The target is a ubiquitin-like domain-containing protein from the nematode Diploscapter pachys, and the chain used may be only one domain of it. Ubiquitin-like domains commonly serve as surfaces that other proteins recognize.

Target sequence: MRLNSFVKLLVSFCIVGVQYSEGLRSLNLRGIKRDFYFTTDKTVSELKWKLAELGEGSPTGIFLIFGREKLTDDRTLDSYGITKDSLIYVVERNLLH

The site combines strand and loop residues. The strands supply Leu27, Asn28, Gly31, Ile32, Lys33, Phe63, Ile65, Tyr89, Val91 and Glu92; the loops supply Leu29, Arg30, Gly67, Arg68, Glu69, Lys70, Arg93, Leu95 and Leu96. It is therefore a greasy surface with several positive charges around it.

The binder is a 90-residue minibinder built from three helices. Its starting version had no dependable predicted placement on the target.

Starting binder sequence: EEEEEEELEEELEELEREMLLDIKEARKLPKKKGKSVLADLVKRFMNVVIRLRAKLPSSPMSRPLVKKYRRVVQNINQLFIEAWEAIEEQ

Folding the sequences together gives this model.
């Protein structure tokens, strides 16, 4: 019983660990790729704040592209079909030197 | 290599010319289609920019090419922002 539970826990951890390591990804115009954990039930505004925390600058100074859409602040990432292997393009409104 | 730098400079000039034209044409489209085309253009632009950035030399003698790369990228980025705002005002 306990050994089977331990093995099941290890297998679950390995599966979760693999999925977790691939997280949400971003790419900006300077070629900087970021791979980070972020749940897709959050809004685009929350993602912009996370990207600012990671170094993308002000949330109001960027906009995001996924697929053929420019993401709007008040929608969730889920509503755009964004998942943990999605690539988000980050565009700076003012590409400062 | 000097030959690779000349090729890169030509690629930068072609990128700028192509993006200027494509963005200009996208601005003429109806709002919904124009936004879709612009988003597609941004992705194409970013993929090319990243590929060209990887080819940038690190030599101090190549500083003019690096400055040109940054200027071209900055100019096109500004055109996207302006095009997006113009389409939103439709």

All structures and binding effects described here were computed by a prediction model; none was measured at the bench. Each variant was compared with the reference, meaning the best design so far, and replaced it only if it was predicted to do better.

### S36A with K43A

Both edits fell on helix 2 of the binder, replacing a small polar serine and a long, positively charged lysine with alanine. With no reliable pose for the reference, the contacts of the old residues could not be stated.

Judged against the running best, the double variant's predicted hold on the target was looser, and the reference stayed. The variant had no reliable pose either, so the contacts do not explain the result, and the two edits cannot be separated.

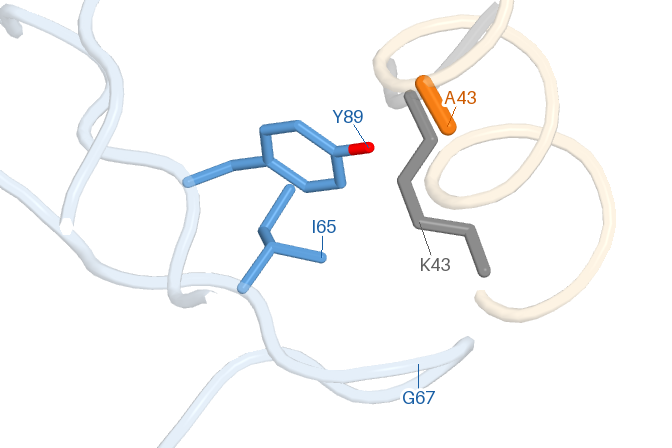
K43A in close-up, with the old side chain in gray, the new one in orange and the target's Ile65, Gly67 and Tyr89 in blue. Throughout, dashed lines are the polar contacts of just the one model drawn; the discussion ignores those that don't recur across predictions.

### W84F

This edit exchanged one aromatic residue on helix 3 for a smaller one. What Trp84 touched was unknown, because the reference still lacked a trustworthy pose.

W84F probably improved binding, and by a large margin in the predictions; it became the reference. The model now gave a usable pose, in which the binder's Phe84 lay against the target's Lys70. A likely reason is that phenylalanine kept an aromatic face there while taking up less room than tryptophan.

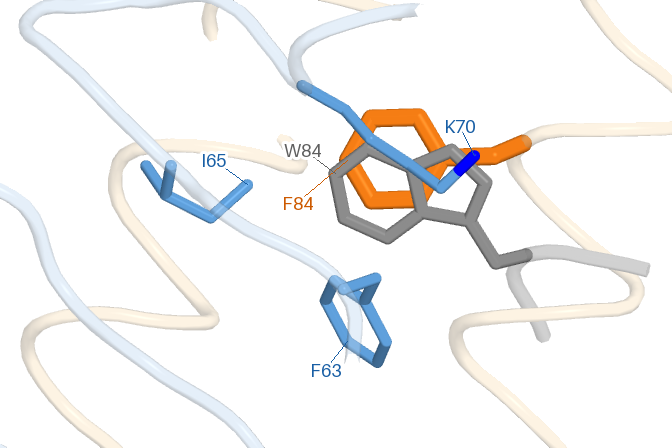
W84F in close-up, with the target's Phe63, Ile65 and Lys70 drawn.

### V42I

Val42, on helix 2, rested against the target's Phe63 and Ile65. The edit made this greasy side chain one carbon larger.

In the presence of V42I, predicted binding to the target appeared diminished, and the reference was kept. Ile42 made only slight contact with the target's Val91. Nearby, the binder's Ala39 lost Ile65 and Glu69, and its Met46 lost Val91, while Ser36 gained a hydrogen bond to Arg68. The extra bulk may have disturbed a close fit.

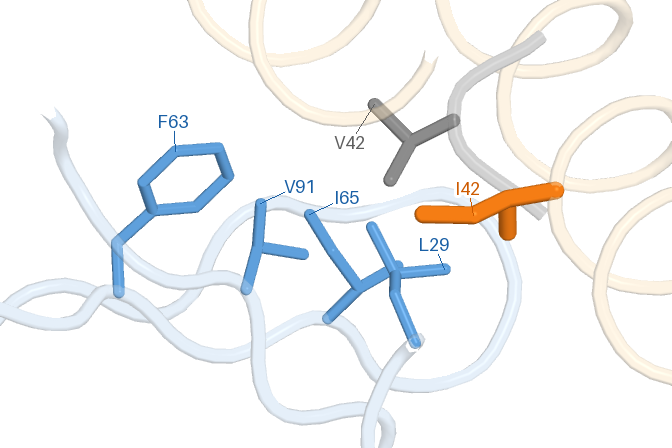
V42I in close-up, with the target's Leu29, Phe63, Ile65 and Val91 drawn.

### R53H with R70I

On helix 2, the binder's Arg53 lay against the target's Arg30, a pairing of like charges. On helix 3, its Arg70 had only a marginal contact with the target's His97. The edits put histidine at 53 and isoleucine at 70.

Within the binder, the R53H and R70I changes together were predicted to decrease its affinity for the target greatly. The reference stood. No reliable pose remained to show why. Easing a like-charge contact did not rescue this pair, but neither edit was tested alone.

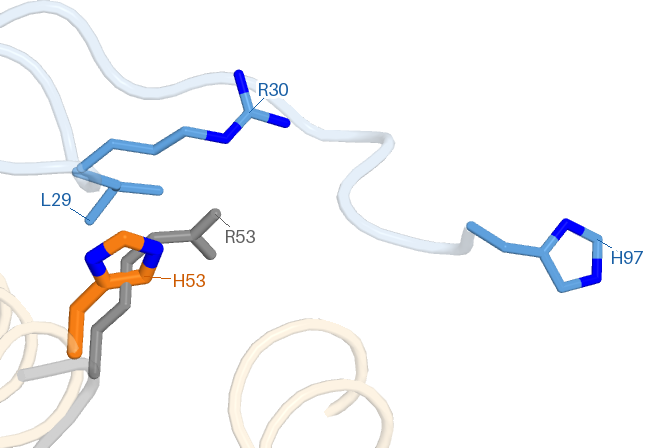
R53H in close-up, with the target's Leu29, Arg30 and His97 drawn.

### N77Y with F84W

Both positions are on helix 3. The side chain of Asn77 hydrogen-bonded to the backbone of the target's Glu92, and Phe84 packed against Lys70. The edits introduced a bulky tyrosine at 77 and returned tryptophan to 84.

Judged against the running best, this variant's predicted hold on the target was far looser, so the reference was unchanged. The dependable pose was gone. Both new side chains were larger than the old ones, and crowding is a plausible cause, though the share of each edit is unknown.

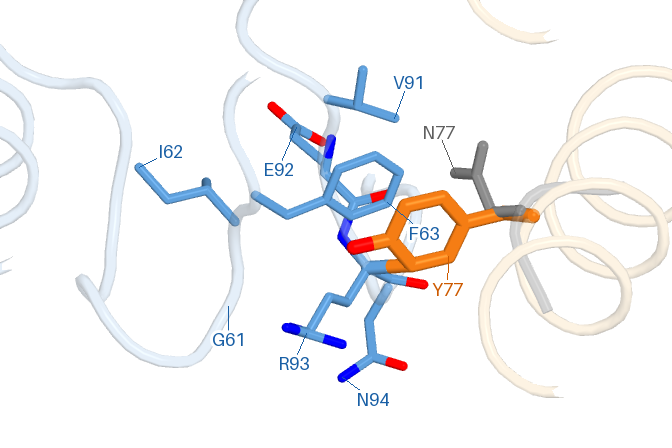
N77Y in close-up, with the target's Gly61, Ile62, Phe63, Val91, Glu92, Arg93 and Asn94 drawn.

### V42S with Y69R

Val42 again supplied greasy contact with the target's Phe63 and Ile65, while Tyr69, on helix 3, had no lasting contact with the target. The edits placed a small polar serine at 42 and a charged arginine at 69.

V42S and Y69R together probably impaired binding, with a large predicted drop, and were not carried forward. The model offered no reliable pose. Serine is poorly suited to covering greasy residues such as Phe63 and Ile65, which may have contributed, but the effect of Y69R was not isolated.

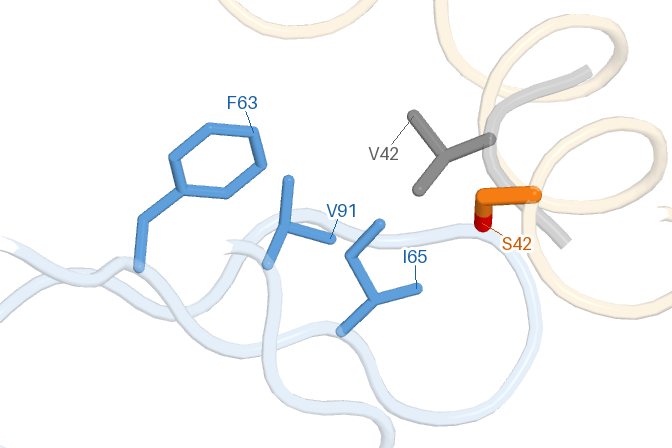
V42S in close-up, with the target's Phe63, Ile65 and Val91 drawn.

### M46L

Met46, on helix 2, touched a broad patch of the target: Asn28, Leu29, Tyr89, Val90 and Val91. The edit replaced its flexible, unbranched side chain with a branched one that was just as greasy.

In the presence of M46L, predicted binding to the target appeared strongly diminished, and the reference stayed in place. With no trustworthy pose for the variant, the contacts cannot say why. Loss of greasy character is an unlikely explanation, since leucine has plenty.

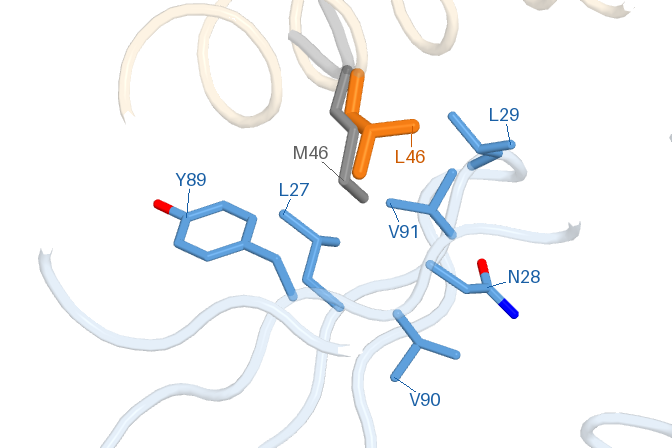
M46L in close-up, the variant laid onto the earlier design's pose, with the target's Leu27, Asn28, Leu29, Tyr89, Val90 and Val91 drawn.

### E18D

Glu18, on helix 1, had no lasting contact with the target. The edit shortened its side chain and kept its negative charge.

Within the binder, the E18D change was predicted not to alter its affinity for the target appreciably, and the reference was retained. Asp18 also made no steady contact, which fits a conservative edit away from the interface. Elsewhere, the binder's Asp40 formed a salt bridge with the target's Arg68, without a clear predicted benefit overall.

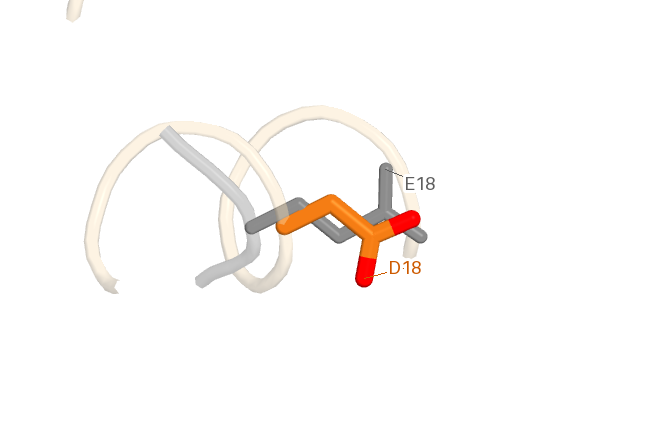
E18D in close-up, with no target residue near enough to be drawn.

### M46W

This edit returned to Met46 and its contacts with the target's Asn28, Leu29, Tyr89, Val90 and Val91. It put a much larger aromatic side chain in the same place on helix 2.

Judged against the running best, the M46W variant's predicted hold on the target was far looser, and the reference did not change. The pose was no longer reliable. Tryptophan may simply have been too bulky for this part of the interface.

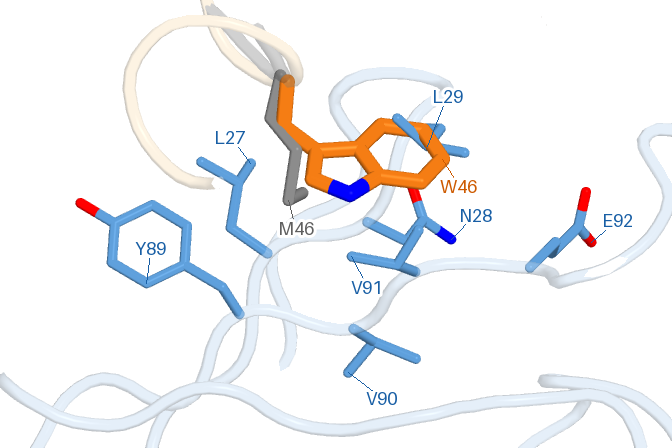
M46W in close-up, the variant laid onto the earlier design's pose, with the target's Leu27, Asn28, Leu29, Tyr89, Val90, Val91 and Glu92 drawn.

### V49L

Val49, also on helix 2, packed against the target's Leu29. Leucine kept the position greasy but made the side chain longer.

V49L probably impaired binding, and the predicted loss was large; the reference remained. No dependable pose was left to inspect. Since greasy character was preserved, the added size is the likelier problem.

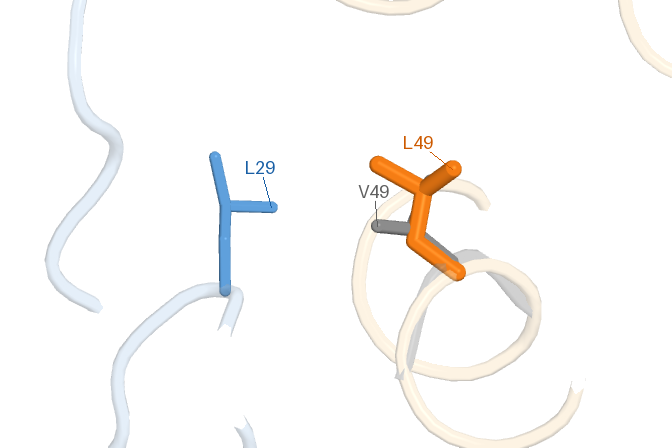
V49L in close-up, the variant laid onto the earlier design's pose, with the target's Leu29 drawn.

### I50S

Ile50, on helix 2, packed against the target's Leu27 and Gly31. The edit replaced it with a small polar residue.

In the presence of I50S, predicted binding to the target appeared diminished, and the reference was kept. Ser50 still met Leu27 but lost Gly31. Other contacts shifted: the binder's Arg53 left Arg30, Val73 exchanged Leu95 for Leu29, Met46 gained Leu27, and Ser36 gained a hydrogen bond to Arg68. Reduced greasy contact at position 50 probably outweighed the gains.

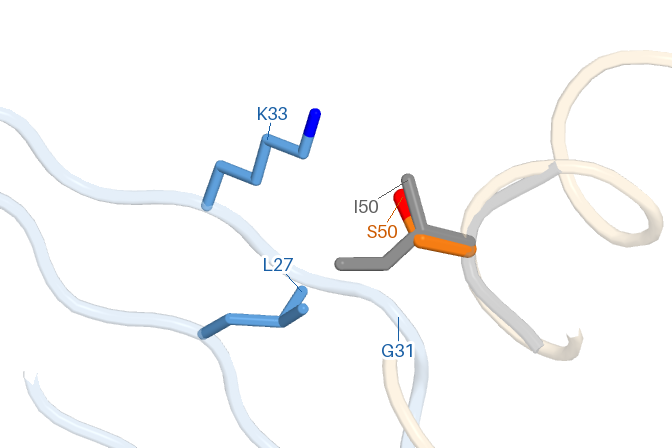
I50S in close-up, the old binder laid onto the new pose, with the target's Leu27, Gly31 and Lys33 drawn.

### S36A

Ser36, on helix 2, lay against the target's Arg68. This edit, seen earlier alongside K43A, was now made alone and on a reference that carried Phe84.

Within the binder, the S36A change was predicted to increase its affinity for the target, and this variant became the reference. Ala36 kept the contact with Arg68, and the binder's Asp40 gained a salt bridge with that same residue. Opposite charges make this pairing favorable, but it had also appeared with E18D without a clear gain, so it may not be the whole explanation.

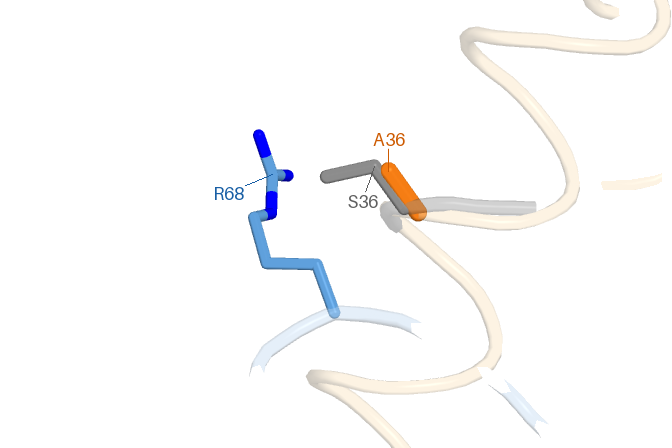
S36A in close-up, with the target's Arg68 drawn.

### V49K

In the new reference, Val49 made only light contact with the target's Leu29. The edit substituted a long, positively charged side chain.

Judged against the running best, the V49K variant's predicted hold on the target was far looser, and the reference held its place. The reliable pose disappeared. Lysine is both longer than valine and charged, a poor match for Leu29 and for the positive Arg30 nearby.

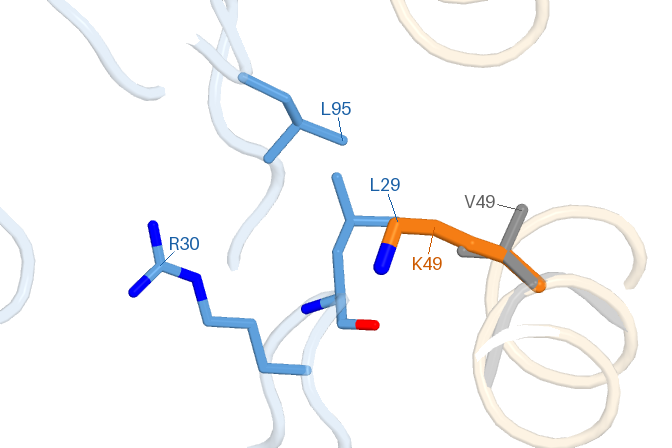
V49K in close-up, the variant laid onto the earlier design's pose, with the target's Leu29, Arg30 and Leu95 drawn.

### F45H with N77Q

Phe45, on helix 2, packed against the target's Leu29. On helix 3, the side chain of Asn77 hydrogen-bonded to the backbone of Glu92. The edits brought in a more polar ring at 45 and a longer amide at 77.

F45H and N77Q together probably impaired binding, again with a large predicted loss, and the reference was unchanged. No trustworthy pose survived. Histidine's polarity suits Leu29 less well than phenylalanine does, but the effects of the two edits cannot be told apart.

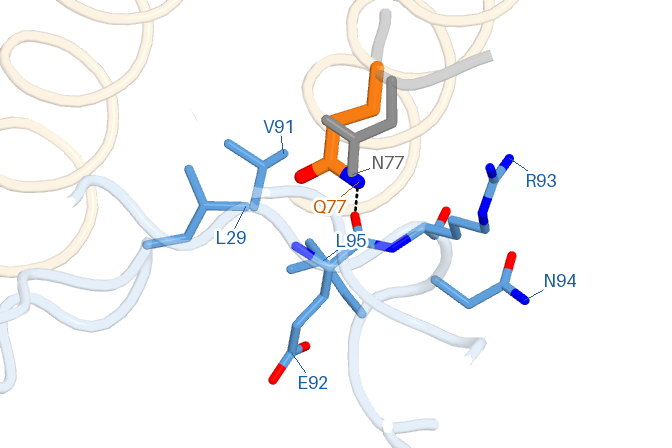
N77Q in close-up, with the target's Leu29, Val91, Glu92, Arg93, Asn94 and Leu95 drawn.

### R53Y with Q74W

On helix 2, Arg53 packed against the target's Arg30. On helix 3, the side chain of Gln74 hydrogen-bonded to the backbone of Arg93 and Leu95 and also packed against Asn94. The edits made both positions aromatic.

In the presence of R53Y and Q74W, predicted binding to the target appeared greatly diminished, so neither was carried forward. Tyr53 and Trp74 kept only faint contacts, with Arg30 and Leu95 respectively, and the binder's Lys43 lost Ile65. Tryptophan cannot replace both of glutamine's hydrogen bonds, a likely part of the loss, though the edits were not separated.

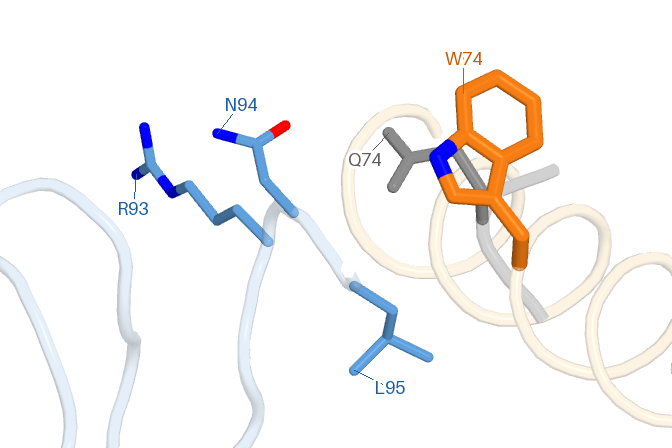
Q74W in close-up, with the target's Arg93, Asn94 and Leu95 drawn.

### M46A with E85D

Met46 packed against the target's Asn28, Leu29, Tyr89 and Val91, while Glu85, on helix 3, had no lasting contact with the target. The edits cut the first side chain down to alanine and shortened the second, keeping its negative charge.

Within the binder, the M46A and E85D changes together were predicted to increase its affinity for the target, and the pair entered the reference. Ala46 touched Leu27 and Tyr89, and Asp85 formed a salt bridge with Arg93. Around them, the binder's Val42 gained Val91, Asn47 a hydrogen bond to Tyr89, and Val49 contact with Arg30. Ala39 lost Glu69, Lys43 lost Ile65 and Arg53 lost Arg30. The new charge pairing may have helped, but credit cannot be divided between the edits.

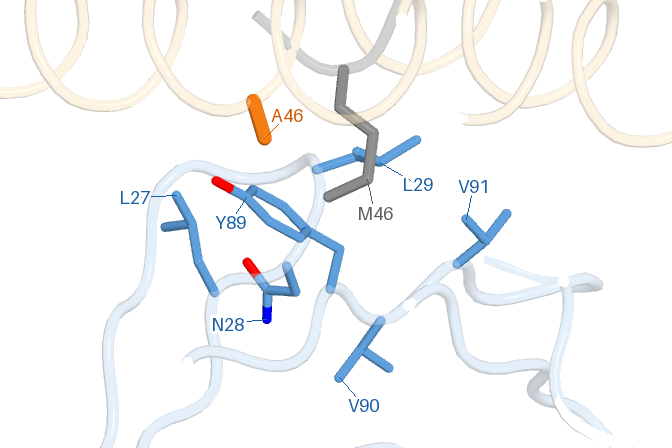
M46A in close-up, with the target's Leu27, Asn28, Leu29, Tyr89, Val90 and Val91 drawn.

### N47H

Asn47, on helix 2, hydrogen-bonded to the target's Tyr89. Histidine could also form hydrogen bonds, while adding an aromatic ring.

Judged against the running best, the N47H variant's predicted hold on the target was neither clearly firmer nor looser, and the reference was left as it was. His47 kept the hydrogen bond and also packed against Tyr89. However, the binder's Val42 lost Ile65, Arg53 lost Gly31, and Tyr69 lost a hydrogen bond to the backbone of Arg30. These losses may have offset the added ring contact.

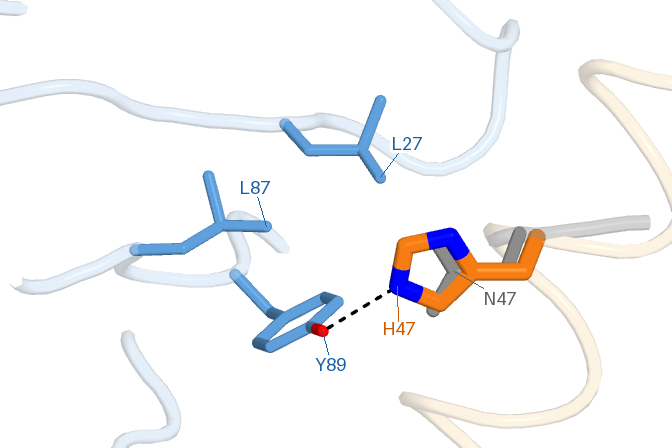
N47H in close-up, with the target's Leu27, Leu87 and Tyr89 drawn.

### The best design and what this target wants

The overall best was the variant carrying W84F, S36A, M46A and E85D. It was predicted to bind far better than the start, with a confident modelled interface.

Final binder sequence: EEEEEEELEEELEELEREMLLDIKEARKLPKKKGKAVLADLVKRFANVVIRLRAKLPSSPMSRPLVKKYRRVVQNINQLFIEAFDAIEEQ

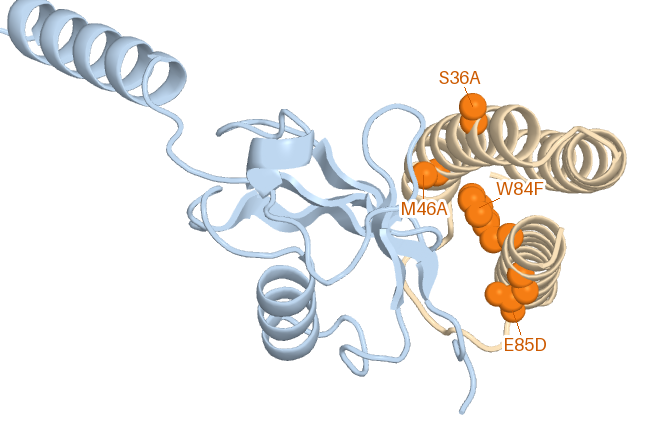
The whole final complex, with the target in pale blue, the binder in pale orange and the side chains that differ from the start as orange spheres.

The predictions favored a binder that laid helices 2 and 3 across the site. On helix 2, Val42, Phe45, Val49 and Ile50 formed a greasy strip over the target's Ile65, Val91, Leu29, Leu27 and neighboring residues. Position 42 favored valine over a larger isoleucine; serine also did badly there, though together with Y69R. Position 49 favored compact valine over leucine or lysine, and position 50 favored isoleucine over serine. Phenylalanine at 45 is the safer choice, although histidine was tried only alongside N77Q.

Position 46 needs particular care: leucine and tryptophan were each predicted to do much worse than methionine, while alanine was favored only in company with E85D. At 36, alanine was favored over serine when tested alone. At 47, asparagine and histidine were predicted to be about equal.

On helix 3, Phe84 served better than tryptophan as a partner for Phe63, Ile65 and Lys70. Asn77 and Gln74 are best kept for their polar side chains, since Asn77 reached the backbone of Glu92 and Gln74 met the Leu95 and Leu96 end of the site; every change tried at either came with a large predicted loss, but always beside a second edit. The same doubt applies to replacing Arg53.

The target's positive charges suit short acidic side chains: Asp40 paired with Arg68, and Asp85 with Arg93. Such pairs looked like useful additions to a well-fitted greasy core, not substitutes for it. The predictions advise most clearly against extra bulk at 42 and 49, and against polar replacements within the greasy strip.